# Fitting a minibinder to the loops of a mycobacterial glycoside hydrolase

A surface rich in glycine offers a binder few side chains to grip. The site on this glycoside hydrolase from Mycobacteriaceae is such a surface, built mostly of loops in which backbone amides lie among a few hydrophobic, polar and acidic groups. A binder must displace water from these groups and repay the cost with contacts of its own.

Target sequence: MFVLATLLTFVNQVSGTPYVVGGDSAAGTDCSGLASWVSNVATGRPAYGDRFNTGNQEQELLARGFRYGTAPDALVIGWNGGHTAVTLPDGTPVSSGEGGGVRIGGGGAYQPQFTNHMYLPMPADPAPPAVDVGPPPPPPAPVPPAPPMPV

Starting binder sequence: SSYAADLTEDDLDEIKRVYDKHGWNFGDFLYIMNGPDASEADAINLMRQVLARLDEDDADLKAAIEAWLAKYAS

Structures and effects alike were computed rather than measured, with each effect drawn from a comparison of predicted interfaces. The 74-residue binder met the target mainly through its second and third helices and nearby loops. Each candidate carried one substitution and was compared with the parent, the best design up to that point.

## Arginine in place of Ile32

The first candidate had arginine in place of Ile32, a residue of the binder's second helix that rested against target Tyr19 and Gly97. What this did, basically, was reduce predicted binding sharply. No reliable binding position emerged, and the substitution was dropped. A long, charged side chain probably suited this compact, nonpolar contact poorly.

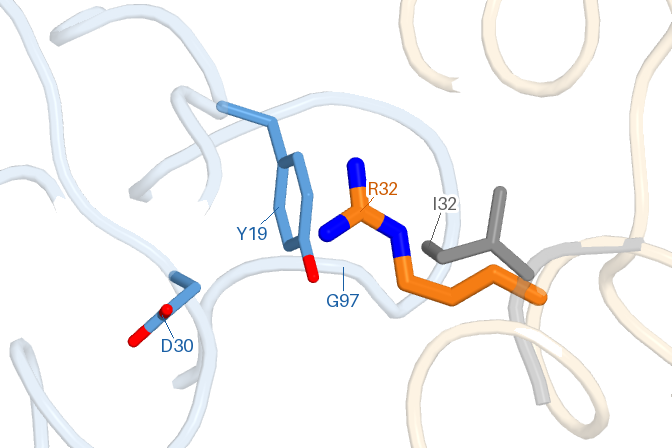
Arginine (orange) in place of Ile32 (gray) is laid onto the parent's pose, with target Tyr19, Asp30 and Gly97 in blue. Each close-up shows one of several predicted models, with close polar atoms joined by dashes; only those that persist from model to model count as bonds in the text.

## Tyrosine in place of Asn34

Tyrosine replaced binder Asn34, which lay in the second helix and made no consistent contact with the target. In silico, affinity declined steeply relative to the parent, so asparagine stayed. The candidate could not be placed with confidence, and no lost contact at this position explained why.

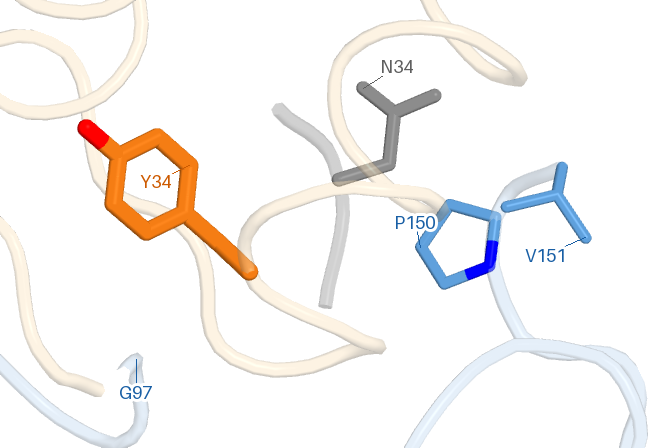
Tyrosine in place of Asn34 is laid onto the parent's pose, with target Gly97, Pro150 and Val151.

## Glutamate in place of Asp37

Glutamate replaced Asp37, a binder loop residue that lay against target Glu98 and shared its negative charge. When glutamate was introduced, the modelled complex was tighter, and this candidate became the parent. Glu37 formed a salt bridge with target Arg103, while binder Tyr31 gained a hydrogen bond to target Gln113. The extra methylene group may have let the carboxylate reach past a repelling neighbour toward a positive partner.

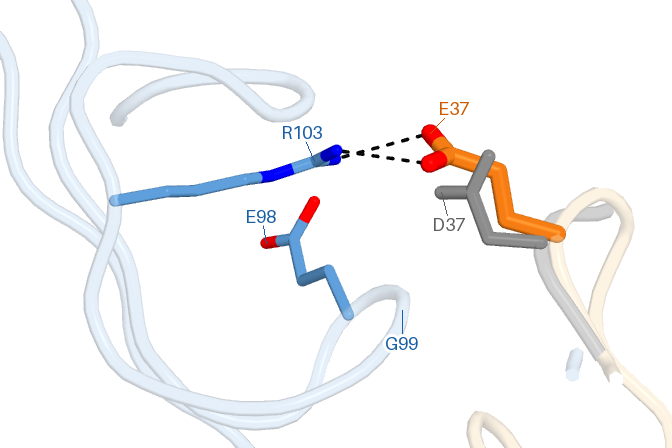
Glutamate in place of Asp37 appears with target Glu98, Gly99 and Arg103, the old binder laid onto the new pose.

## Alanine in place of Ile32

In the parent carrying Glu37, alanine replaced Ile32, which touched target Tyr19 and Gly97. The effect was a large loss of predicted binding, and isoleucine was retained. The complex had no dependable geometry. Since a longer, charged residue and a much smaller one both fared badly, the contact seemed to need hydrophobic bulk of about isoleucine's size.

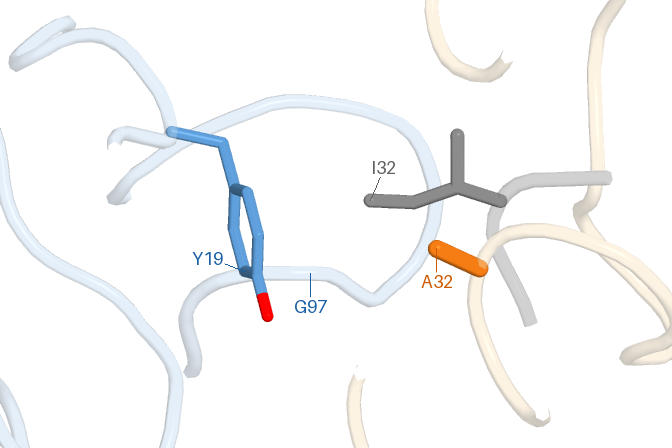
Alanine in place of Ile32 is shown with target Tyr19 and Gly97.

## Valine in place of Gln49

Valine replaced Gln49 in the binder's third helix. The glutamine had hydrogen-bonded to the backbone of target Tyr19 and Val21 while lying against target Val20 and Val21. Computed affinity fell far below the parent's, and the candidate, whose placement was uncertain, was discarded. Valine is short and has no polar side-chain atoms, so it presumably left those backbone groups without a partner.

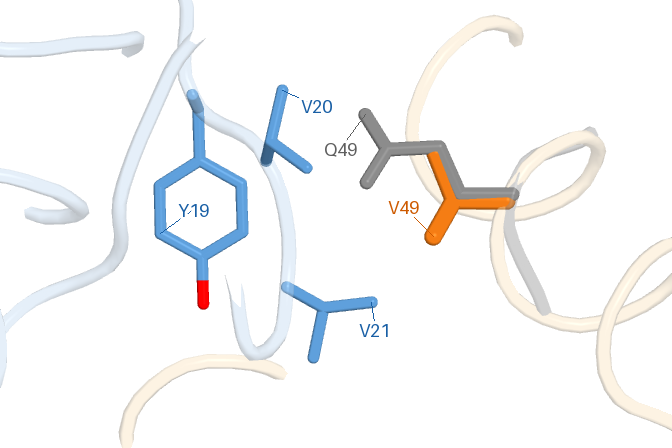
Valine in place of Gln49 is laid onto the parent's pose, with target Tyr19, Val20 and Val21.

## Isoleucine in place of Trp24

Isoleucine replaced Trp24, which extended from the loop after the binder's first helix to cover target Val21 and Gly22. With this substitution, the predicted complex was much weaker, and tryptophan stayed. No clear binding mode was found. A flat indole can lie closely over the backbone at a glycine, a fit that a branched aliphatic group probably could not reproduce.

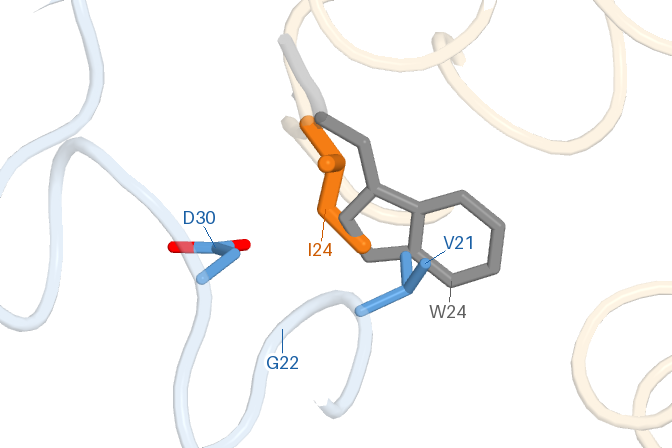
Isoleucine in place of Trp24 is shown with target Val21, Gly22 and Asp30.

## Lysine in place of Glu37

Lysine replaced binder Glu37, the salt-bridge partner of target Arg103. What the charge reversal did was greatly reduce predicted binding, so glutamate was kept. Lys37 lay against target Glu98, but the bridge was gone. Proximity to an acidic residue apparently did not compensate, and Arg103 may have repelled the new positive charge.

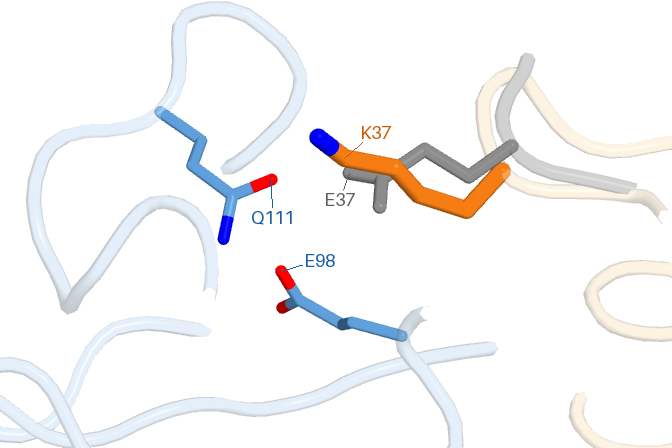
Lysine in place of Glu37 appears with target Glu98 and Gln111, the old binder laid onto the new pose.

## Threonine in place of Asp28

Threonine replaced Asp28 in the binder's second helix. In this parent, the aspartate hydrogen-bonded to target Tyr19, His83 and the backbone of Cys31, fitted against that tyrosine and cysteine, and lay near the like charge of target Asp30. In silico, affinity declined markedly, and the parent was retained.

Thr28 touched target Tyr19, Cys31 and His83 and hydrogen-bonded to His83 and the target backbone at Gly82. However, the binder shifted, and its Tyr31 lost contact with target His83 and Gln113. Relieving a local repulsion seemingly mattered less than preserving the wider fit.

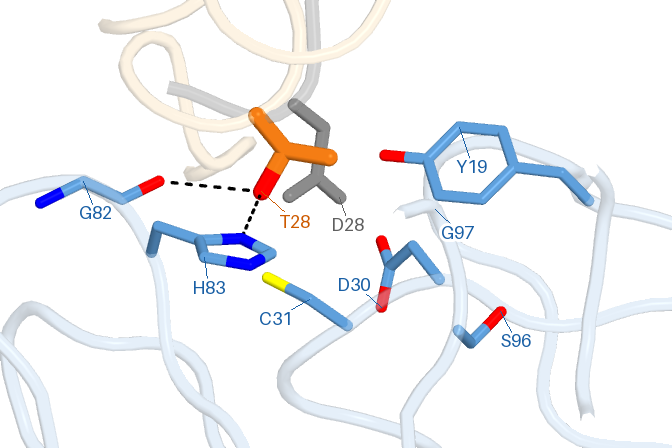
Threonine in place of Asp28 is shown among target residues including Tyr19, Asp30, Cys31, Gly82 and His83.

## Methionine in place of Trp24

Methionine replaced binder Trp24, the ring over target Val21 and Gly22. When it was introduced, the modelled complex was far weaker, and the substitution was set aside. The binder's position was again unresolved. A flexible hydrophobic chain had now fallen short just as a branched one had, suggesting that the ring's breadth mattered.

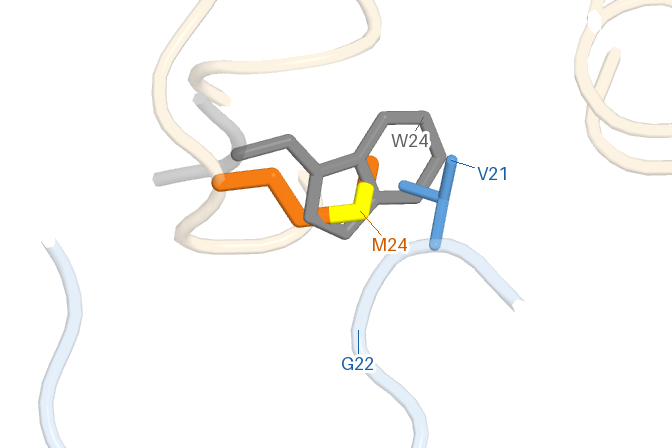
Methionine in place of Trp24 is shown with target Val21 and Gly22.

## Methionine in place of Gly35

Methionine replaced Gly35, a loop residue just beyond the binder's second helix with no lasting target contact. This cut predicted binding severely, and glycine stayed. There was no trustworthy complex whose contacts could explain the loss. Glycine permits backbone angles unfavorable to other residues, which this loop may have needed.

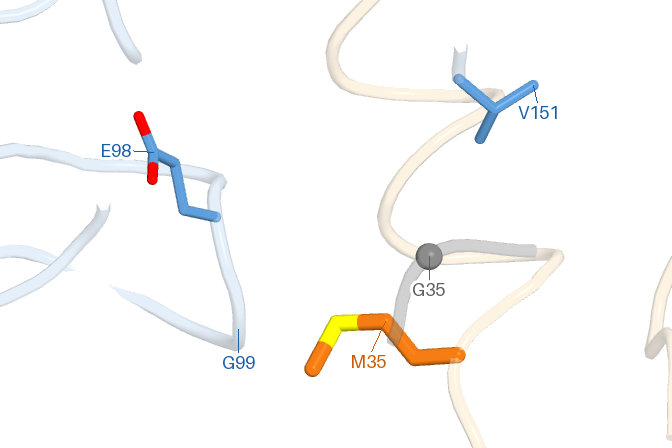
Methionine in place of Gly35 is laid onto the parent's pose, with target Glu98, Gly99 and Val151.

## Threonine in place of Gly23

Threonine replaced binder Gly23, a loop residue whose backbone hydrogen-bonded to target Asn53. The candidate's computed affinity was far lower than the parent's, and it was dropped. Its orientation on the target remained uncertain. A β-branched side chain may have distorted the loop, disturbing both that bond and the binder's adjacent Trp24.

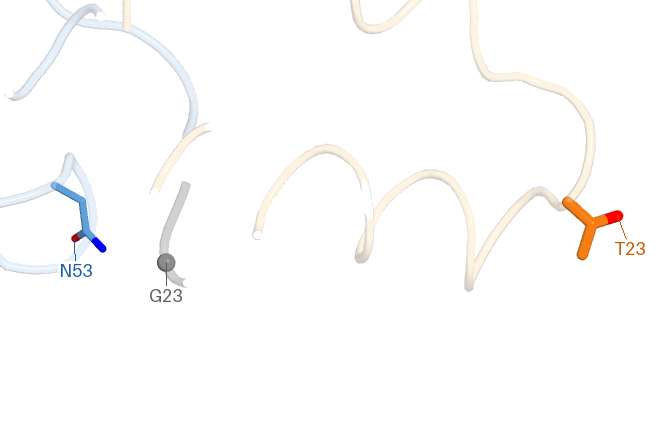
Threonine in place of Gly23 is laid onto the parent's pose, with target Asn53.

## Lysine in place of Gln49

Lysine replaced binder Gln49, removing the amide that engaged the backbone of target Tyr19 and Val21. With lysine present, the predicted complex was much weaker, so glutamine remained. No convincing placement emerged. Lysine has ample reach, but it cannot both donate and accept hydrogen bonds as an amide does, and its charge was probably costly to bury.

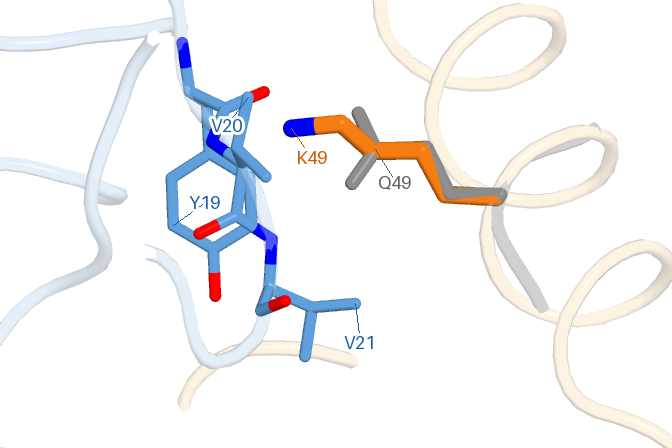
Lysine in place of Gln49 is laid onto the parent's pose, with target Tyr19, Val20 and Val21.

## Tryptophan in place of Gln49

Tryptophan replaced the same glutamine, which ran alongside target Tyr19, Val20 and Val21. What it did was reduce predicted binding drastically, and the parent stood. The complex was poorly defined. With valine, lysine and tryptophan all unfavorable, the likeliest inference was that this target loop required glutamine's particular combination of size and hydrogen bonding.

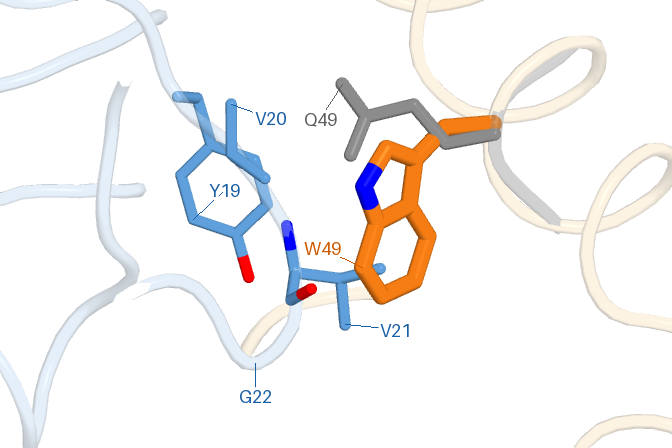
Tryptophan in place of Gln49 is laid onto the parent's pose, with target Tyr19, Val20, Val21 and Gly22.

## Arginine in place of Leu30

Arginine replaced Leu30, a residue of the binder's second helix that only grazed target Met149. In silico, affinity improved, and the candidate, carrying both Arg30 and Glu37, became the parent. Arg30 made no persistent target contact, so the contacts did not explain the gain. Arginine may simply have suited an exposed position on an acidic binder better than leucine did.

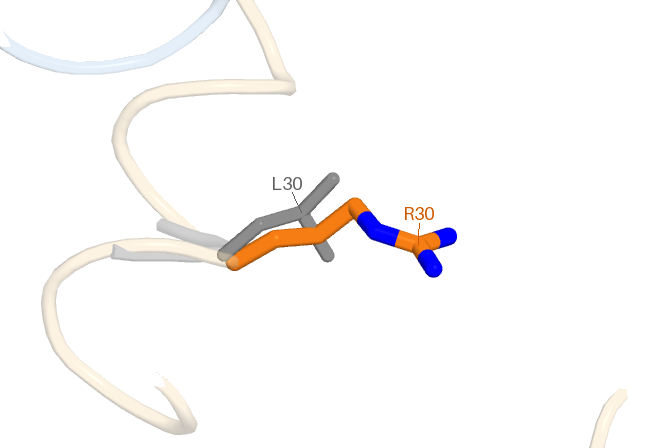
Arginine in place of Leu30 appears with the old binder laid onto the new pose and no target residue near enough to draw.

## Asparagine in place of Arg53

Asparagine replaced Arg53, which brushed target Val20 and Val21 from the binder's third helix. When it was introduced, the modelled complex was weaker, and arginine was kept.

Asn53 had no regular partner on the target, and contacts changed elsewhere. Binder Asn25 exchanged its hydrogen bond to the backbone of target Gly81 for one to target Ser32 and contact with target Cys31, while binder Gly27 gained a backbone bond to target Gly82. Binder Asp28 lost its bond to target Thr54, and binder Tyr31 left Gly82. The long arginine may therefore have helped to seat the binder despite its light touch.

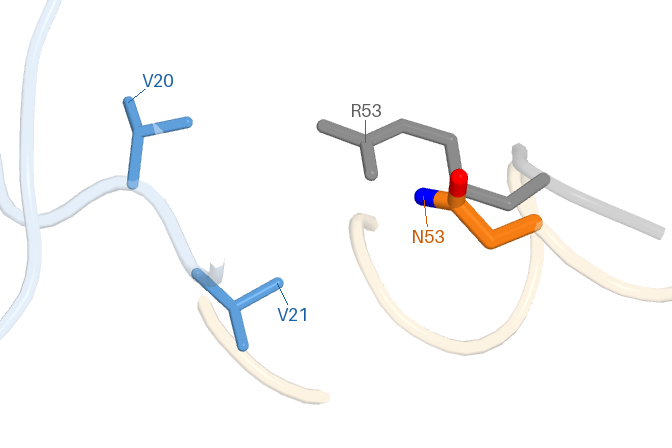
Asparagine in place of Arg53 is shown with target Val20 and Val21.

## Asparagine in place of Tyr31

Asparagine replaced Tyr31, whose ring projected from the binder's second helix onto target Gly82 and His83. The substitution lowered predicted binding and was not carried forward. Asn31 hydrogen-bonded to the backbone of target Gly97, and binder Glu37 was no longer close to the charge of target Glu98. Binder Asn25 gained contacts with target Cys31, Ser32 and Thr54 but lost its bond to Gly81, and binder Asp28 lost its bond to Thr54. The gains apparently could not replace the ring's packing and the bonds that accompanied it.

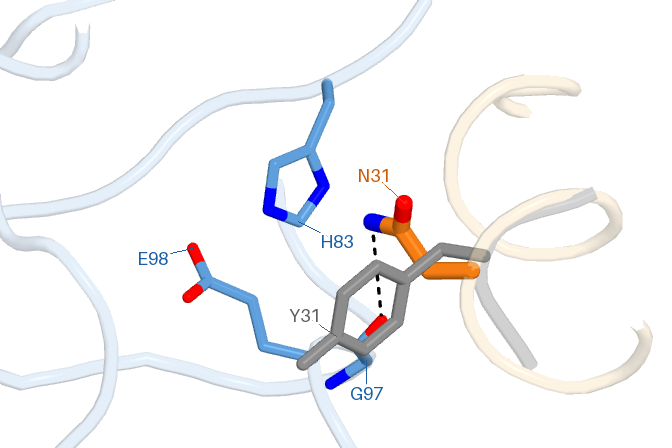
Asparagine in place of Tyr31 appears with target His83, Gly97 and Glu98, the old binder laid onto the new pose.

## Aspartate in place of Trp24

Aspartate replaced binder Trp24, which covered target Val21 and Gly22. Computed affinity declined steeply relative to the parent, which was retained. Asp24 lay against target Asn53 instead, and the surrounding contacts rearranged as they had with asparagine at binder position 53. The larger penalty here, like the results for isoleucine and methionine, pointed to the loss of the broad indole surface.

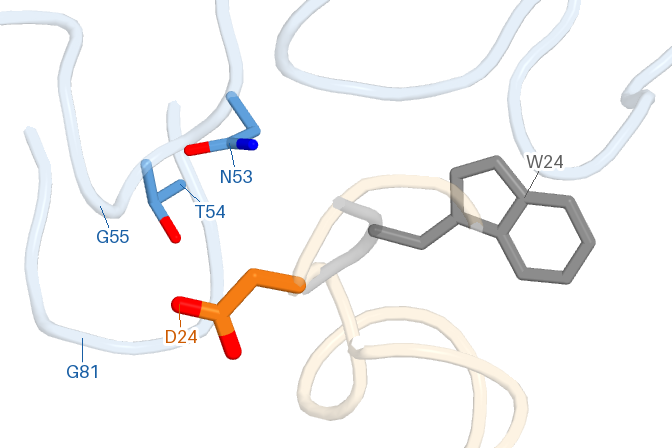
Aspartate in place of Trp24 appears with target Asn53, Thr54, Gly55 and Gly81, the old binder laid onto the new pose.

## Alanine in place of Asp28

Alanine replaced binder Asp28, which in this parent hydrogen-bonded to target Thr54 and lay near target Asp30. With alanine introduced, the predicted complex was far weaker, and aspartate stayed. No reliable arrangement was found. As with threonine, losing aspartate's particular hydrogen bonds probably cost more than removing its charge saved.

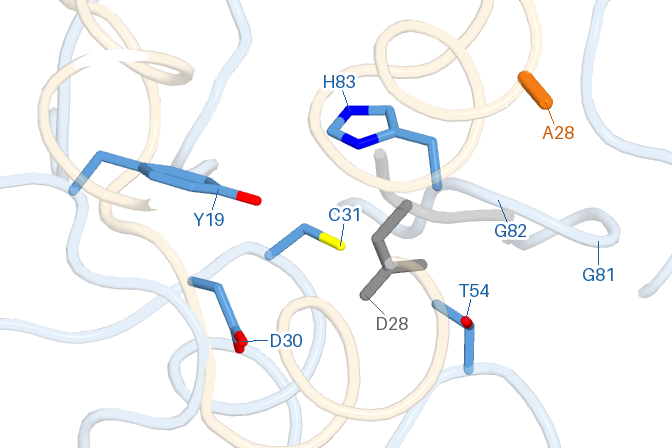
Alanine in place of Asp28 is laid onto the parent's pose among target residues including Tyr19, Asp30, Thr54 and His83.

## Arginine at position 30 with glutamate at position 37

The best design carried arginine in place of Leu30 and glutamate in place of Asp37. Its predicted binding was far better than that of the starting design, and its interface was modelled with confidence.

Final binder sequence: SSYAADLTEDDLDEIKRVYDKHGWNFGDFRYIMNGPEASEADAINLMRQVLARLDEDDADLKAAIEAWLAKYAS

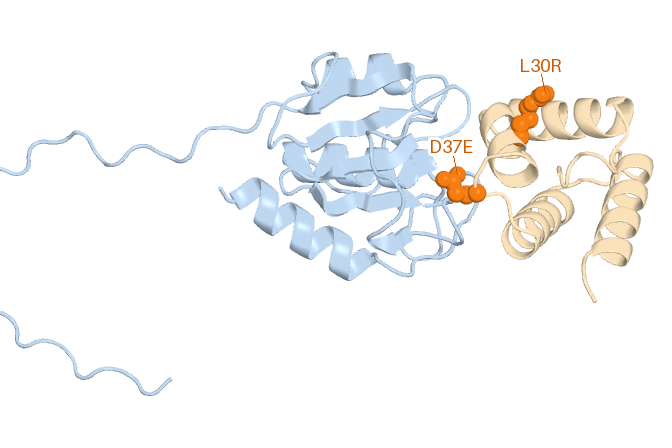
The whole final complex shows the target in pale blue and the binder in pale orange, with binder Arg30 and Glu37 as orange spheres.

## What the predictions favored at this site

Around target Val21, the predictions favored a broad aromatic ring at binder position 24 and a glutamine at position 49 to bond with the target backbone. Binder Tyr19 and Leu46 also met Val21, while binder Asn45 and Asp42 bonded to the backbone of target Tyr19 and Gly100, respectively. Binder Asn25 bonded to target Thr54 and Gly81. None of these five supporting residues was varied.

On the binder's second helix, the predictions favored a hydrogen-bonding aspartate at 28 despite the nearby like charge, an aromatic ring at 31 against target Gly82 and His83, and a medium-sized hydrophobic residue at 32 against target Tyr19 and Gly97. Glutamate was preferred at loop position 37, although its salt bridge was an uncertain explanation: in the final complex it lay against target Glu98, without the bridge to Arg103. Arginine was preferred at binder positions 30 and 53 with little or no direct contact.

The changes to avoid in the binder were shrinking its aromatic contacts, replacing Asp28, Ile32 or Gln49, reversing the charge at 37, and adding bulk at Gly23, Asn34 or Gly35. Overall, the predictions favored close packing over the target's loops, with polar side chains of suitable reach to satisfy their exposed backbone.